# Shaping a minibinder for a Nocardia DUF6585 protein

The target is a DUF6585 family protein from Nocardia, or possibly one domain of it. Its binding site is a broad surface built mostly from helices, with strands and loops alongside. The binder is a 76-residue minibinder with three helices.

Target sequence: MGTELRGLQEHEPVPPAIEELAAQHDLGRLREVFGPYQRWVFTRNNTARLYVYEDGLAFTGEHMPVAFAWRSTSVWNYRETINGSLSTDRWILVGPNRRAFSIGRGAHIHTPRLDGQRVTDIRRGAPFVFEGVWGPVMQEGITRAQLPDASAALQRGETLDFDKIAVSATELRVDSARLKWSELNTVSAAYGMLHFPNTAGKRMPTPTPDRVRNLGLVLTLIEALRKHHQAR

Starting binder: MRRRTFSGNDALLKAAQRSVFRALFALEFSDLSDEEIRREMRELRSFSRHIRSPEIRVVIELMIEMMEEELRRRRR

Modelled complex:
């Protein structure tokens, strides 16, 4: 496993193509730039960069520059450790027209489902450093951008699908198992899995993050709905 | 009587964000060794000195704080 990690040097200009994409997609102000793992740089002529903006991201690599706006993006995180060391931290991003990229280190072990269909033709982007930072930043951005519409949909009585998790105003569904919001205790994370402790005595499935679309938004909705149904 | 529905983007988002970040970071650390966590903290501290975005720096600082908390929990 590579140990060399590099961030962006302070004086590197943003390419005009990236600035143009950011403007076209209304991504707002640039927040930070990440480069690839140093081992990858040494074995290839790779100038790939990940540009994280207020309302999306853009990146370069062995492909044409691409951009993903938080408001229209679905993400999954594939994470694996071997003997306590991180071996895989891959992020699948799916935008409009099901355009899909994979960025981050390691391999991924299955394709995600969006609207009940497997996402195919996932193109490989660069293994950008600090996935543990820009991943959660991406989840926060997606949550901020999509929460208003998600909330409105729940108020209309709709069920929202997040791959193995589905959410409605009345219940949580994990895989095929169902739980009322009043029965759910605080969701927890252990052993790389999500746990759904409850007062109903139900043995709930324990999905991994790679089975949940837009995990940050899902956790936000779950916590809000749980608190709403347990308020006095 | 009309029931209140799920709403309140700003207040609910802020309250939920702390819980969500805790869950996301717990997922990241839960199967890492103590040595791997310490290595990540060193790398994050080094990177933090060069970060220009205050928003990203806050995320890094929270992540480091939670890594320290996780290591303390493991010693119990």
């Amino acid at each position: 496993m590579g140990t060399e990690l590099r961030g962006l040097q302070e004086h590197e200009p943003v390419p005009p193509a990236i600035e143009e994409l950011a403007a076209q997609h209304d991504l707002g102000r640039l927040r930070e730039v990440f480069g690839p793992y140093q081992r990858w740089v040494f074995t290839r002529n790779n100038t790939a960069r990940l540009y994280v903006y207020e309302d999306g991201l853009a990146f370069t690599g062995e492909h044409m520059p691409v951009a993903f706006a938080w408001r229209s993006t679905s993400v999954w995180n594939y994470r694996e450790t071997i003997n306590g060391s991180l071996s895989t931290d891959r992020w699948i991003l799916v935008g409009p027209n099901r355009r899909a990229f994979s960025i981050g280190r390691g391999a991924h072990i299955h394709t995600p489902r969006l609207d009940g269909q497997r996402v195919t033709d996932i193109r490989r982007g660069a293994p950008f450093v600090f996935e543990g930072v820009w991943g959660p930043v991406m989840q926060e951005g997606i949550t901020r951008a999509q929460l208003p519409d998600a909330s409105a949909a729940l108020q209309r009585g709709e069920t929202l699908d997040f791959d193995k998790i589905a959410v409605s105003a009345t219940e949580l569904r994990v895989d095929s198992a169902r739980l009322k919001w009043s029965e759910l205790n605080t969701v927890s994370a252990a052993y790389g899995m999500l746990h759904f402790p409850n007062t109903a005595g139900k043995r709930m499935p324990t999905p991994t993050p790679d089975r949940v679309r837009n995990l940050g938004l899902v956790l936000t909705l779950i916590e809000a709905l749980r608190k709403h149904h347990q308020a006095r | 009587m009309r029931r209140r529905t799920f709403s309140g983007n700003d207040a609910l988002l802020k309250a939920a964000q702390r819980s969500v970040f805790r869950a996301l970071f717990a997922l990241e650390f839960s199967d890492l060794s103590d040595e791997e966590i310490r290595r990540e903290m060193r790398e994050l501290r080094s990177f933090s000195r060069h970060i220009r975005s205050p928003e990203i720096r806050v995320v890094i600082e929270l992540m480091i704080e939670m890594m320290e908390e996780e290591l303390r929990r493991r010693r119990r």

Every structure and outcome here comes from a computer model's picture of the interface, not from an experiment.

At the start, the binder's N-terminal arm places F6 near target S151 and A224. Helix 1 presents V20, F21, L24, F25 and L27 to the target, and the next loop reaches target R79 and G84. Helices 2 and 3 cover target F130, V133, V137 and R31.

Each round makes substitutions in the parent sequence, the best binder so far, and is judged against it. When substitutions arrive together, their separate effects can usually only be inferred.

## Helix 1 and its neighbours

Round 1 tests F21H/E36R. As long as this pair is included, the binder is predicted to underperform the parent sequence. Binder F21 lies against target P136 and E140, whereas the more polar histidine only grazes E140. On helix 2, E36 rests against target S85, but arginine there brings a positive charge close to target R105. Lost packing and charge repulsion are both plausible costs, and the pair is dropped.

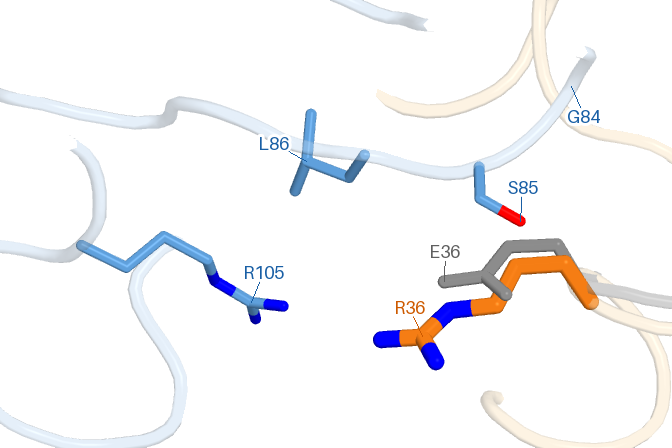
E36R near target S85 and R105, with the old side chain gray, the new one orange and target residues blue. These views use one predicted model apiece and draw its polar contacts as dashes; the text counts only contacts that most of the models share.

In round 2, V20T/D31Y/R39Y seems to diminish predicted affinity, so the parent stays. Threonine keeps valine's contacts with target G216, L219 and T220 and adds hydrogen bonding to T220. Tyrosine at binder loop position 31 bonds to the backbone of target G192, but gives up aspartate's salt bridge to R79 and hydrogen bond to T81. Binder Y39 merely brushes target M1. New hydrogen bonds need not pay off, since polar groups must shed water to form them.

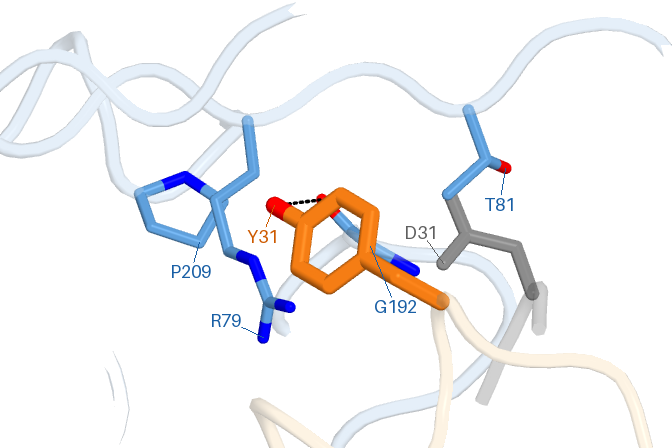
D31Y among target R79, T81, G192 and P209.

If round 3's A26I/E36M/L44D is applied, computed binding goes down, and the set is discarded. Binder position 26 slips from a faint touch on target A189 to no lasting contact, while M36 meets target S85 as glutamate did. On helix 2, L44 leans on target F130, which aspartate scarcely reaches. A charge beside that nonpolar ring is a reasonable suspect.

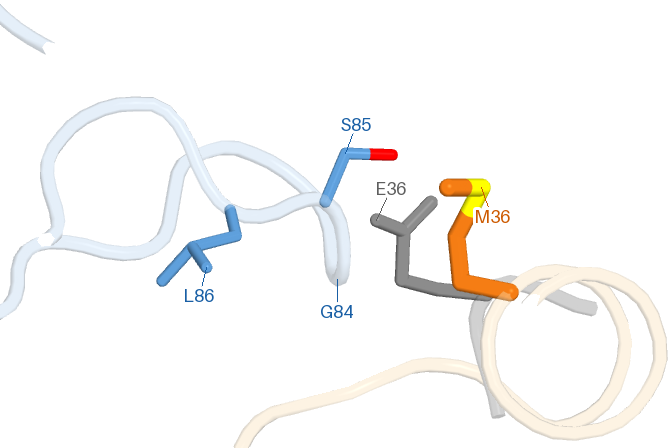
E36M beside target G84, S85 and L86.

With round 4's L24I/F25P/E55N included, the binder is expected to fall far below the parent, which is retained. Binder L24 fits against target Q139 and L215, but isoleucine only skims G216 and L219. Proline loses F25's contact with target P136 and, lacking a backbone NH, probably disturbs helix 1. On helix 3, asparagine forfeits E55's salt bridge to target R31. The damage could come from any or all of them.

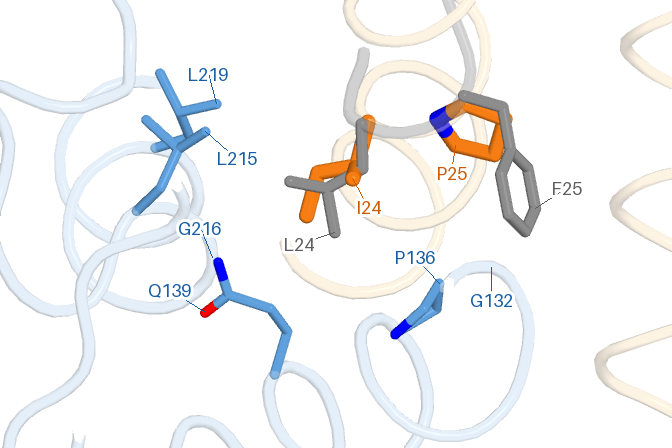
L24I and F25P near target P136, Q139, L215 and L219.

## The loop facing target R31, and sites along the helices

In round 5, A23V/S53F seems to leave predicted affinity intact. Valine on helix 1 turns a marginal contact with target L219 into real packing. In the loop before helix 3, phenylalanine spreads over target L30, R31 and E32, where serine meets only R31. The added surface brings no evident benefit, and neither substitution is kept.

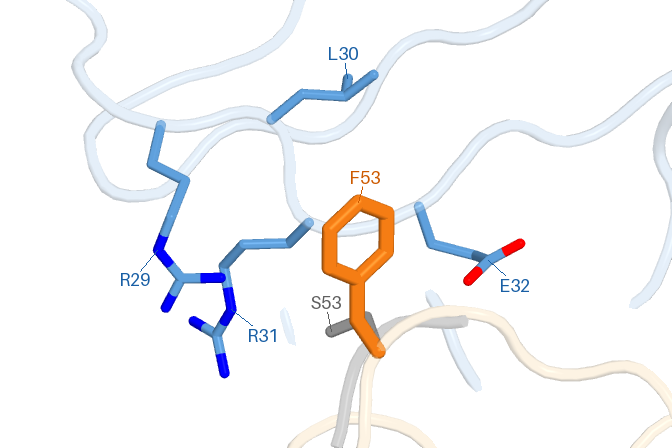
S53F against target L30, R31 and E32.

If E28Q/E40W/S53L is applied in round 6, modelled binding drops, leaving the parent in place. Binder Q28 keeps glutamate's backbone hydrogen bond to target R79 and its contact with G132, and L53 meets target R31 as serine did. On helix 2, position 40 moves from the fringe of target R105 onto G132. Meanwhile, binder I56 and V59 lose target V137, so the bulky tryptophan may be displacing helix 3.

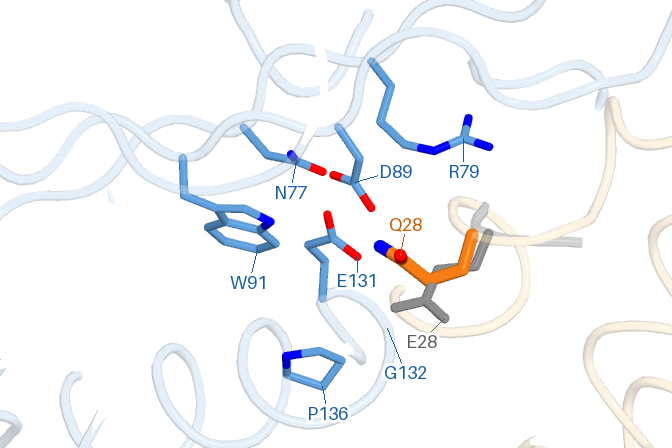
E28Q near target R79, G132 and P136.

As long as round 7's R4Y/L13D/S53D is included, the binder should track the parent closely in the model. In the arm, tyrosine trades a backbone hydrogen bond to target H228 for contact with L147 and T220. Binder D13 abandons leucine's contacts with target R144 and L147, and D53 still rests on target R31. Gains and losses may cancel, and the set is not adopted.

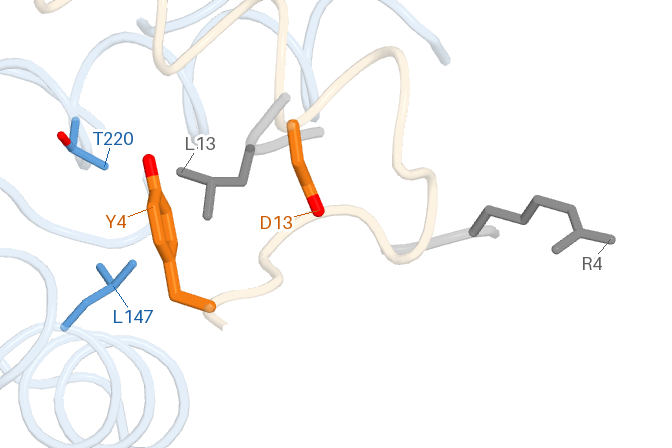
R4Y and L13D with target L147 and T220, the old binder overlaid on the new pose.

In round 8, V20A/E43S/S53D seems to enhance predicted affinity, and it becomes the parent sequence. Binder A20 keeps target L219 and T220 but releases G216. On helix 2, serine largely withdraws from target F130, where E43 sat. Binder D53 now forms salt bridges with target R29 and R31, and binder L12 gains target K227 and H228.

A smaller residue at 20 may let helix 1 settle better, and aspartate suits a pair of arginines. However, S53D gave no net gain in round 7, so it cannot simply take the credit.

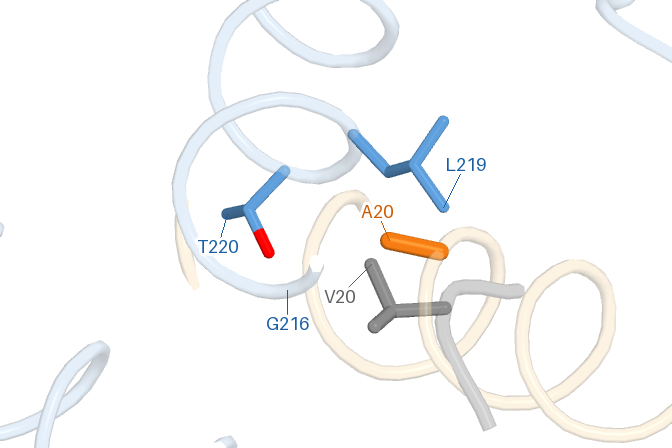
V20A facing target G216, L219 and T220.

## The N-terminal arm and both ends of helix 1

If round 9's R2N/L13T is applied, predicted binding stays flat, and the parent is unchanged. Binder position 2 only brushes target H228 with either side chain. Threonine at 13 loosens leucine's contact with target L147. Together with round 7, this suggests that binder L13 contributes little.

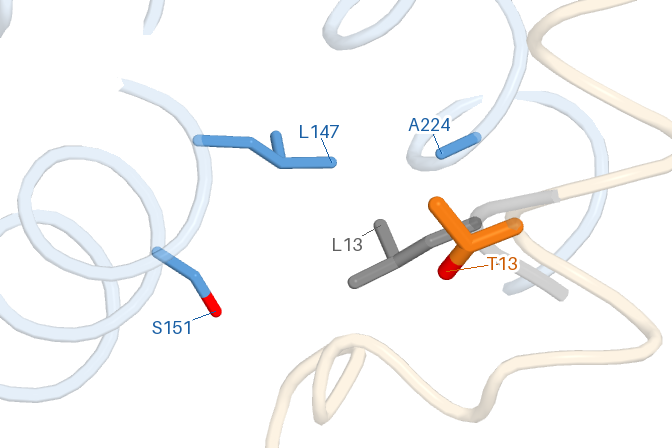
L13T near target L147, S151 and A224.

With F6Y/L27F included in round 10, the binder is predicted to underperform the parent by a wide margin, and both are rejected. Binder F6 nestles among target S151, L154, A224, L225 and H228, but tyrosine makes no stable contact, perhaps because its hydroxyl suits this largely nonpolar pocket poorly. Late in helix 1, L27 fits among target A189, G192, M193, L194 and P209. Phenylalanine there loses M193 and L194.

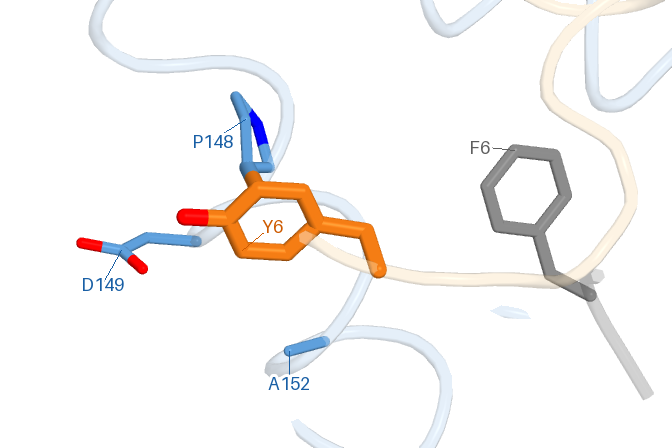
F6Y with target P148, D149 and A152, the old binder overlaid on the new pose.

In round 11, L13Q/D31L seems to preserve computed affinity, and it is not carried forward. Binder Q13 keeps target L147 and adds a hydrogen bond to S151. Binder L31 retains only target G192, losing the R79 salt bridge and the contacts with T81 and Y191. That salt bridge therefore looks dispensable here, which cautions against blaming its loss alone for round 2.

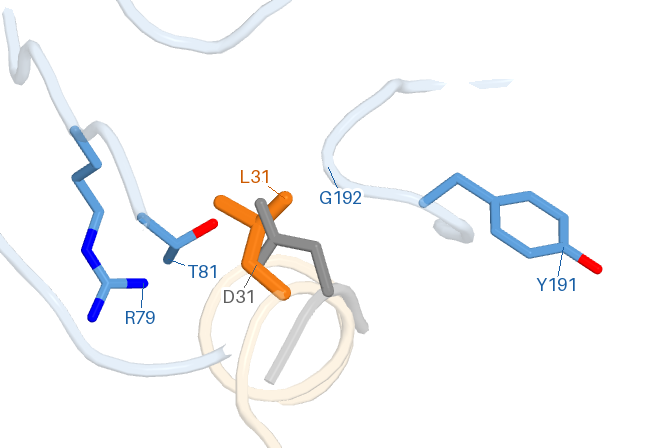
D31L beside target R79, T81, Y191 and G192.

If G8S/S33D/R45K is applied in round 12, binding is expected to hold level, so the parent stands. Serine gives binder position 8, previously unengaged, a hydrogen bond to target S151. Binder loop position 33 bonds to target G84 backbone to backbone, which aspartate does as well as serine. Position 45 on helix 2 has no lasting target contact either way.

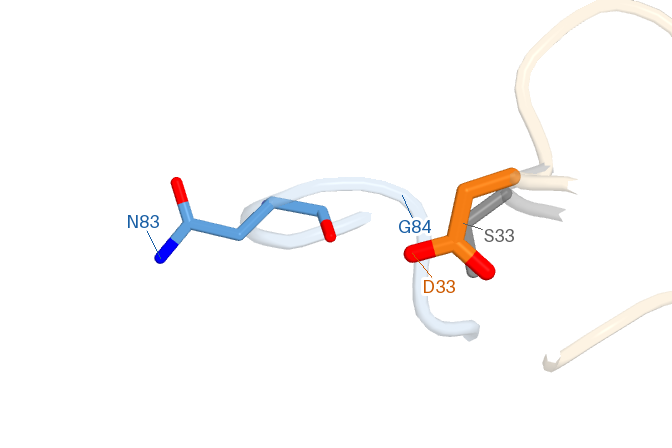
S33D next to target N83 and G84.

As long as round 13's A16L/Q17M/E28S is included, the modelled binder stays close to the parent, which is kept. Binder L16 meets the same target T220, E223 and A224 as alanine. Methionine at 17 keeps target T143 and swaps T220 for E140, while S28 preserves the backbone bond to target R79. Binder F6 loses target L154, A224 and L225, which may offset any gain along helix 1.

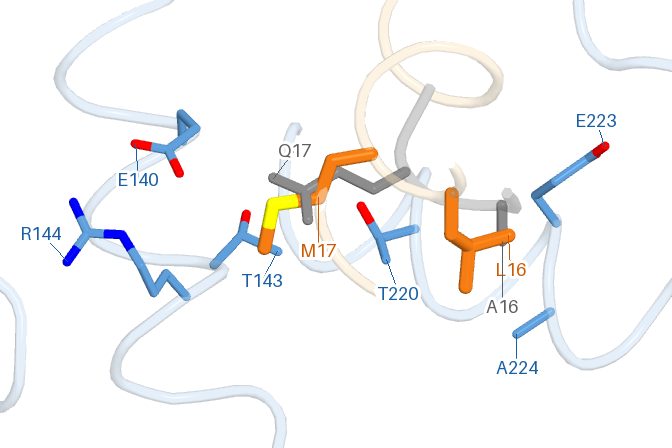
Q17M and A16L near target E140, T143, T220, E223 and A224.

## Pockets and margins of the site

In round 14, L27F/H50S seems to lower predicted affinity, and it is set aside. Binder F27 again fails to reach target L194, although this time it keeps M193. Serine at the end of helix 2 loses H50's contact with target Q9, and binder D53 loses its salt bridge to target R31. Both variants carrying L27F fare worse, suggesting that this pocket prefers leucine's shape to a flat ring, though neither tests it alone.

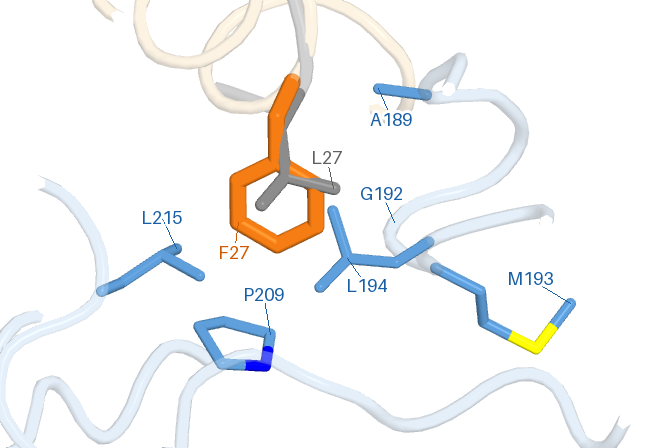
L27F among target A189, G192, M193, L194 and P209.

If round 15's S7R/E28I is applied, computed binding hardly moves, and the parent remains. Arginine in the arm loses serine's faint contact with target Q155. Binder I28 keeps the hydrogen bond to target R79, as expected for a bond made by the backbone.

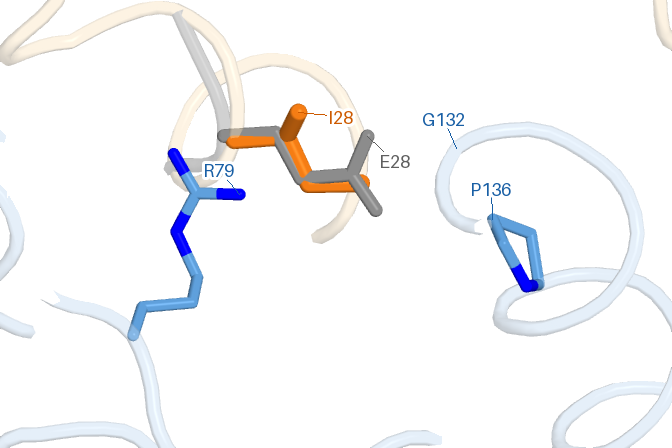
E28I near target R79, G132 and P136.

With R4E/A15R included in round 16, the binder is predicted to match the parent, and the pair is not retained. Neither original residue holds the target, and binder E4 and R15 only graze target H228 and K227, respectively. Charges at such marginal positions probably remain surrounded by water.

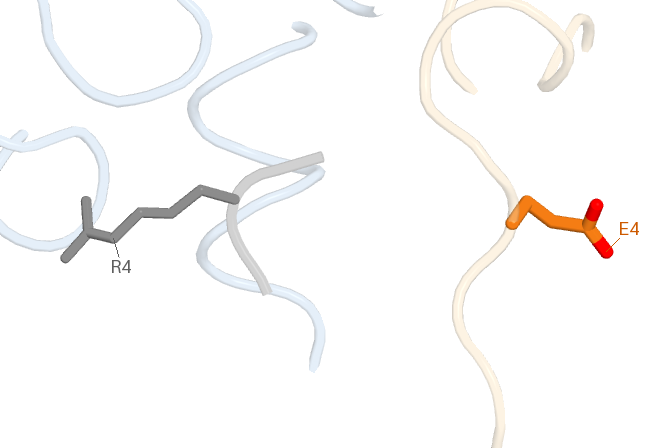
R4E, with the old binder overlaid on the new pose and no target residue close enough to draw.

In round 17, F6L/L24M/A26V seems to leave modelled affinity where it was, so the parent continues. Binder L6 holds only target A224 and L225 of phenylalanine's pocket, yet unlike tyrosine it stays engaged. Binder M24 keeps target Q139 and L215 while exchanging L219 for P136, and V26 firms up alanine's slight contact with target A189. Some nonpolar replacements thus appear tolerable at 6 and 24.

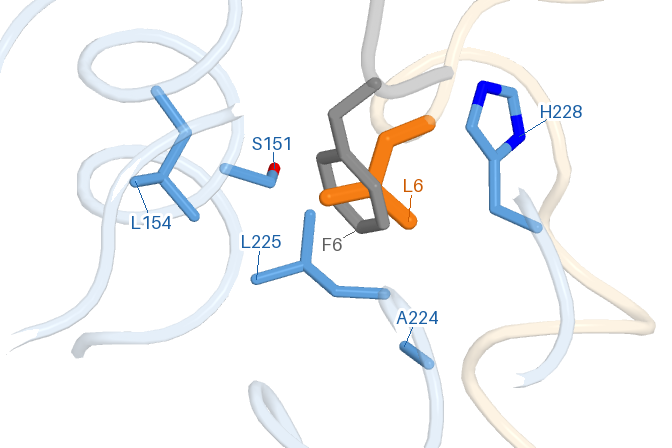
F6L among target S151, L154, A224, L225 and H228.

If E28A/L44A is applied in round 18, predicted binding goes up, and both substitutions are kept. Binder A28 maintains the backbone bond to target R79, and A44 only brushes target F130, as leucine did in the parent. Along helix 1, Q17 gains target L147, L24 gains G216, and F21 gains P136 but loses Q139 and G216. The substituted residues' own contacts do not explain the improvement, though trimming them may let the helices reseat.

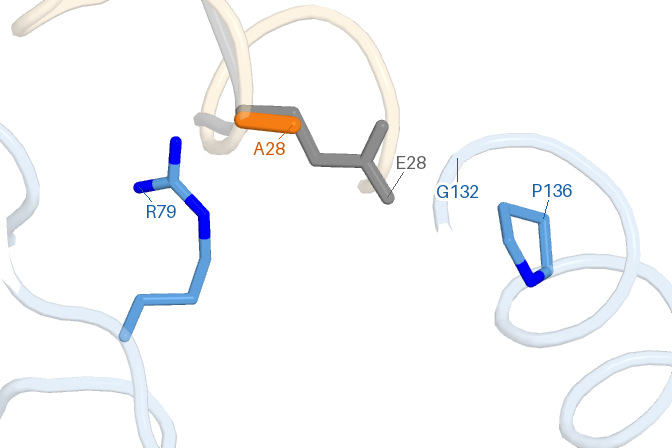
E28A near target R79, G132 and P136.

## The interface as a whole

The best design is the one from round 18, carrying V20A/E28A/E43S/L44A/S53D. It is predicted to bind better than the starting binder, with a confidently modelled interface.

Final binder: MRRRTFSGNDALLKAAQRSAFRALFALAFSDLSDEEIRREMRSARSFSRHIRDPEIRVVIELMIEMMEEELRRRRR

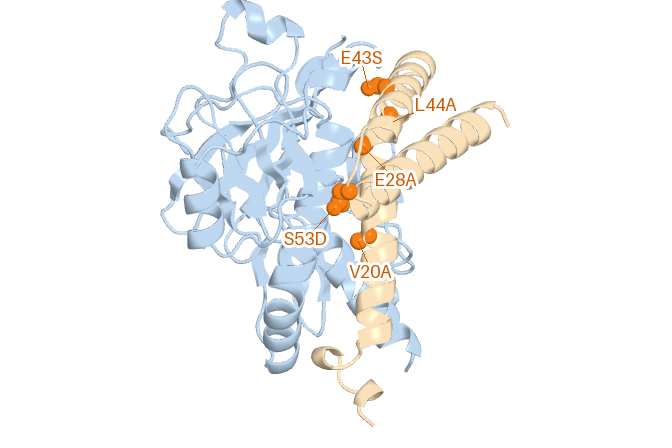
The whole final complex, with the target pale blue, the binder pale orange and side chains that differ from the start as orange spheres.

The predictions favor a binder anchored by nonpolar side chains. Binder position 6 suits phenylalanine, or leucine, against target A224 and L225. Helix 1 carries much of the interface, with F21 and F25 at target P136, leucine or methionine at 24 against target L215, and L27 reaching target M193 and L194.

Small residues at binder positions 20, 28, 43 and 44 accompany the predicted gains, although none is tested alone. Acidic residues at binder positions 53 and 55 complement target R31. Positions 28 and 33 hydrogen-bond through their backbones and accept different side chains, while 2, 4, 7, 13 and 15 appear permissive.

The predictions argue against proline within helix 1, tyrosine at binder position 6, phenylalanine at 27, histidine at 21, tryptophan at 40, aspartate at 44 and a positive charge at 36 beside target R105. Each warning is inferred from combined substitutions. Overall, this target appears to favor well-fitted nonpolar anchors with small neighbours over added bulk or extra hydrogen bonds.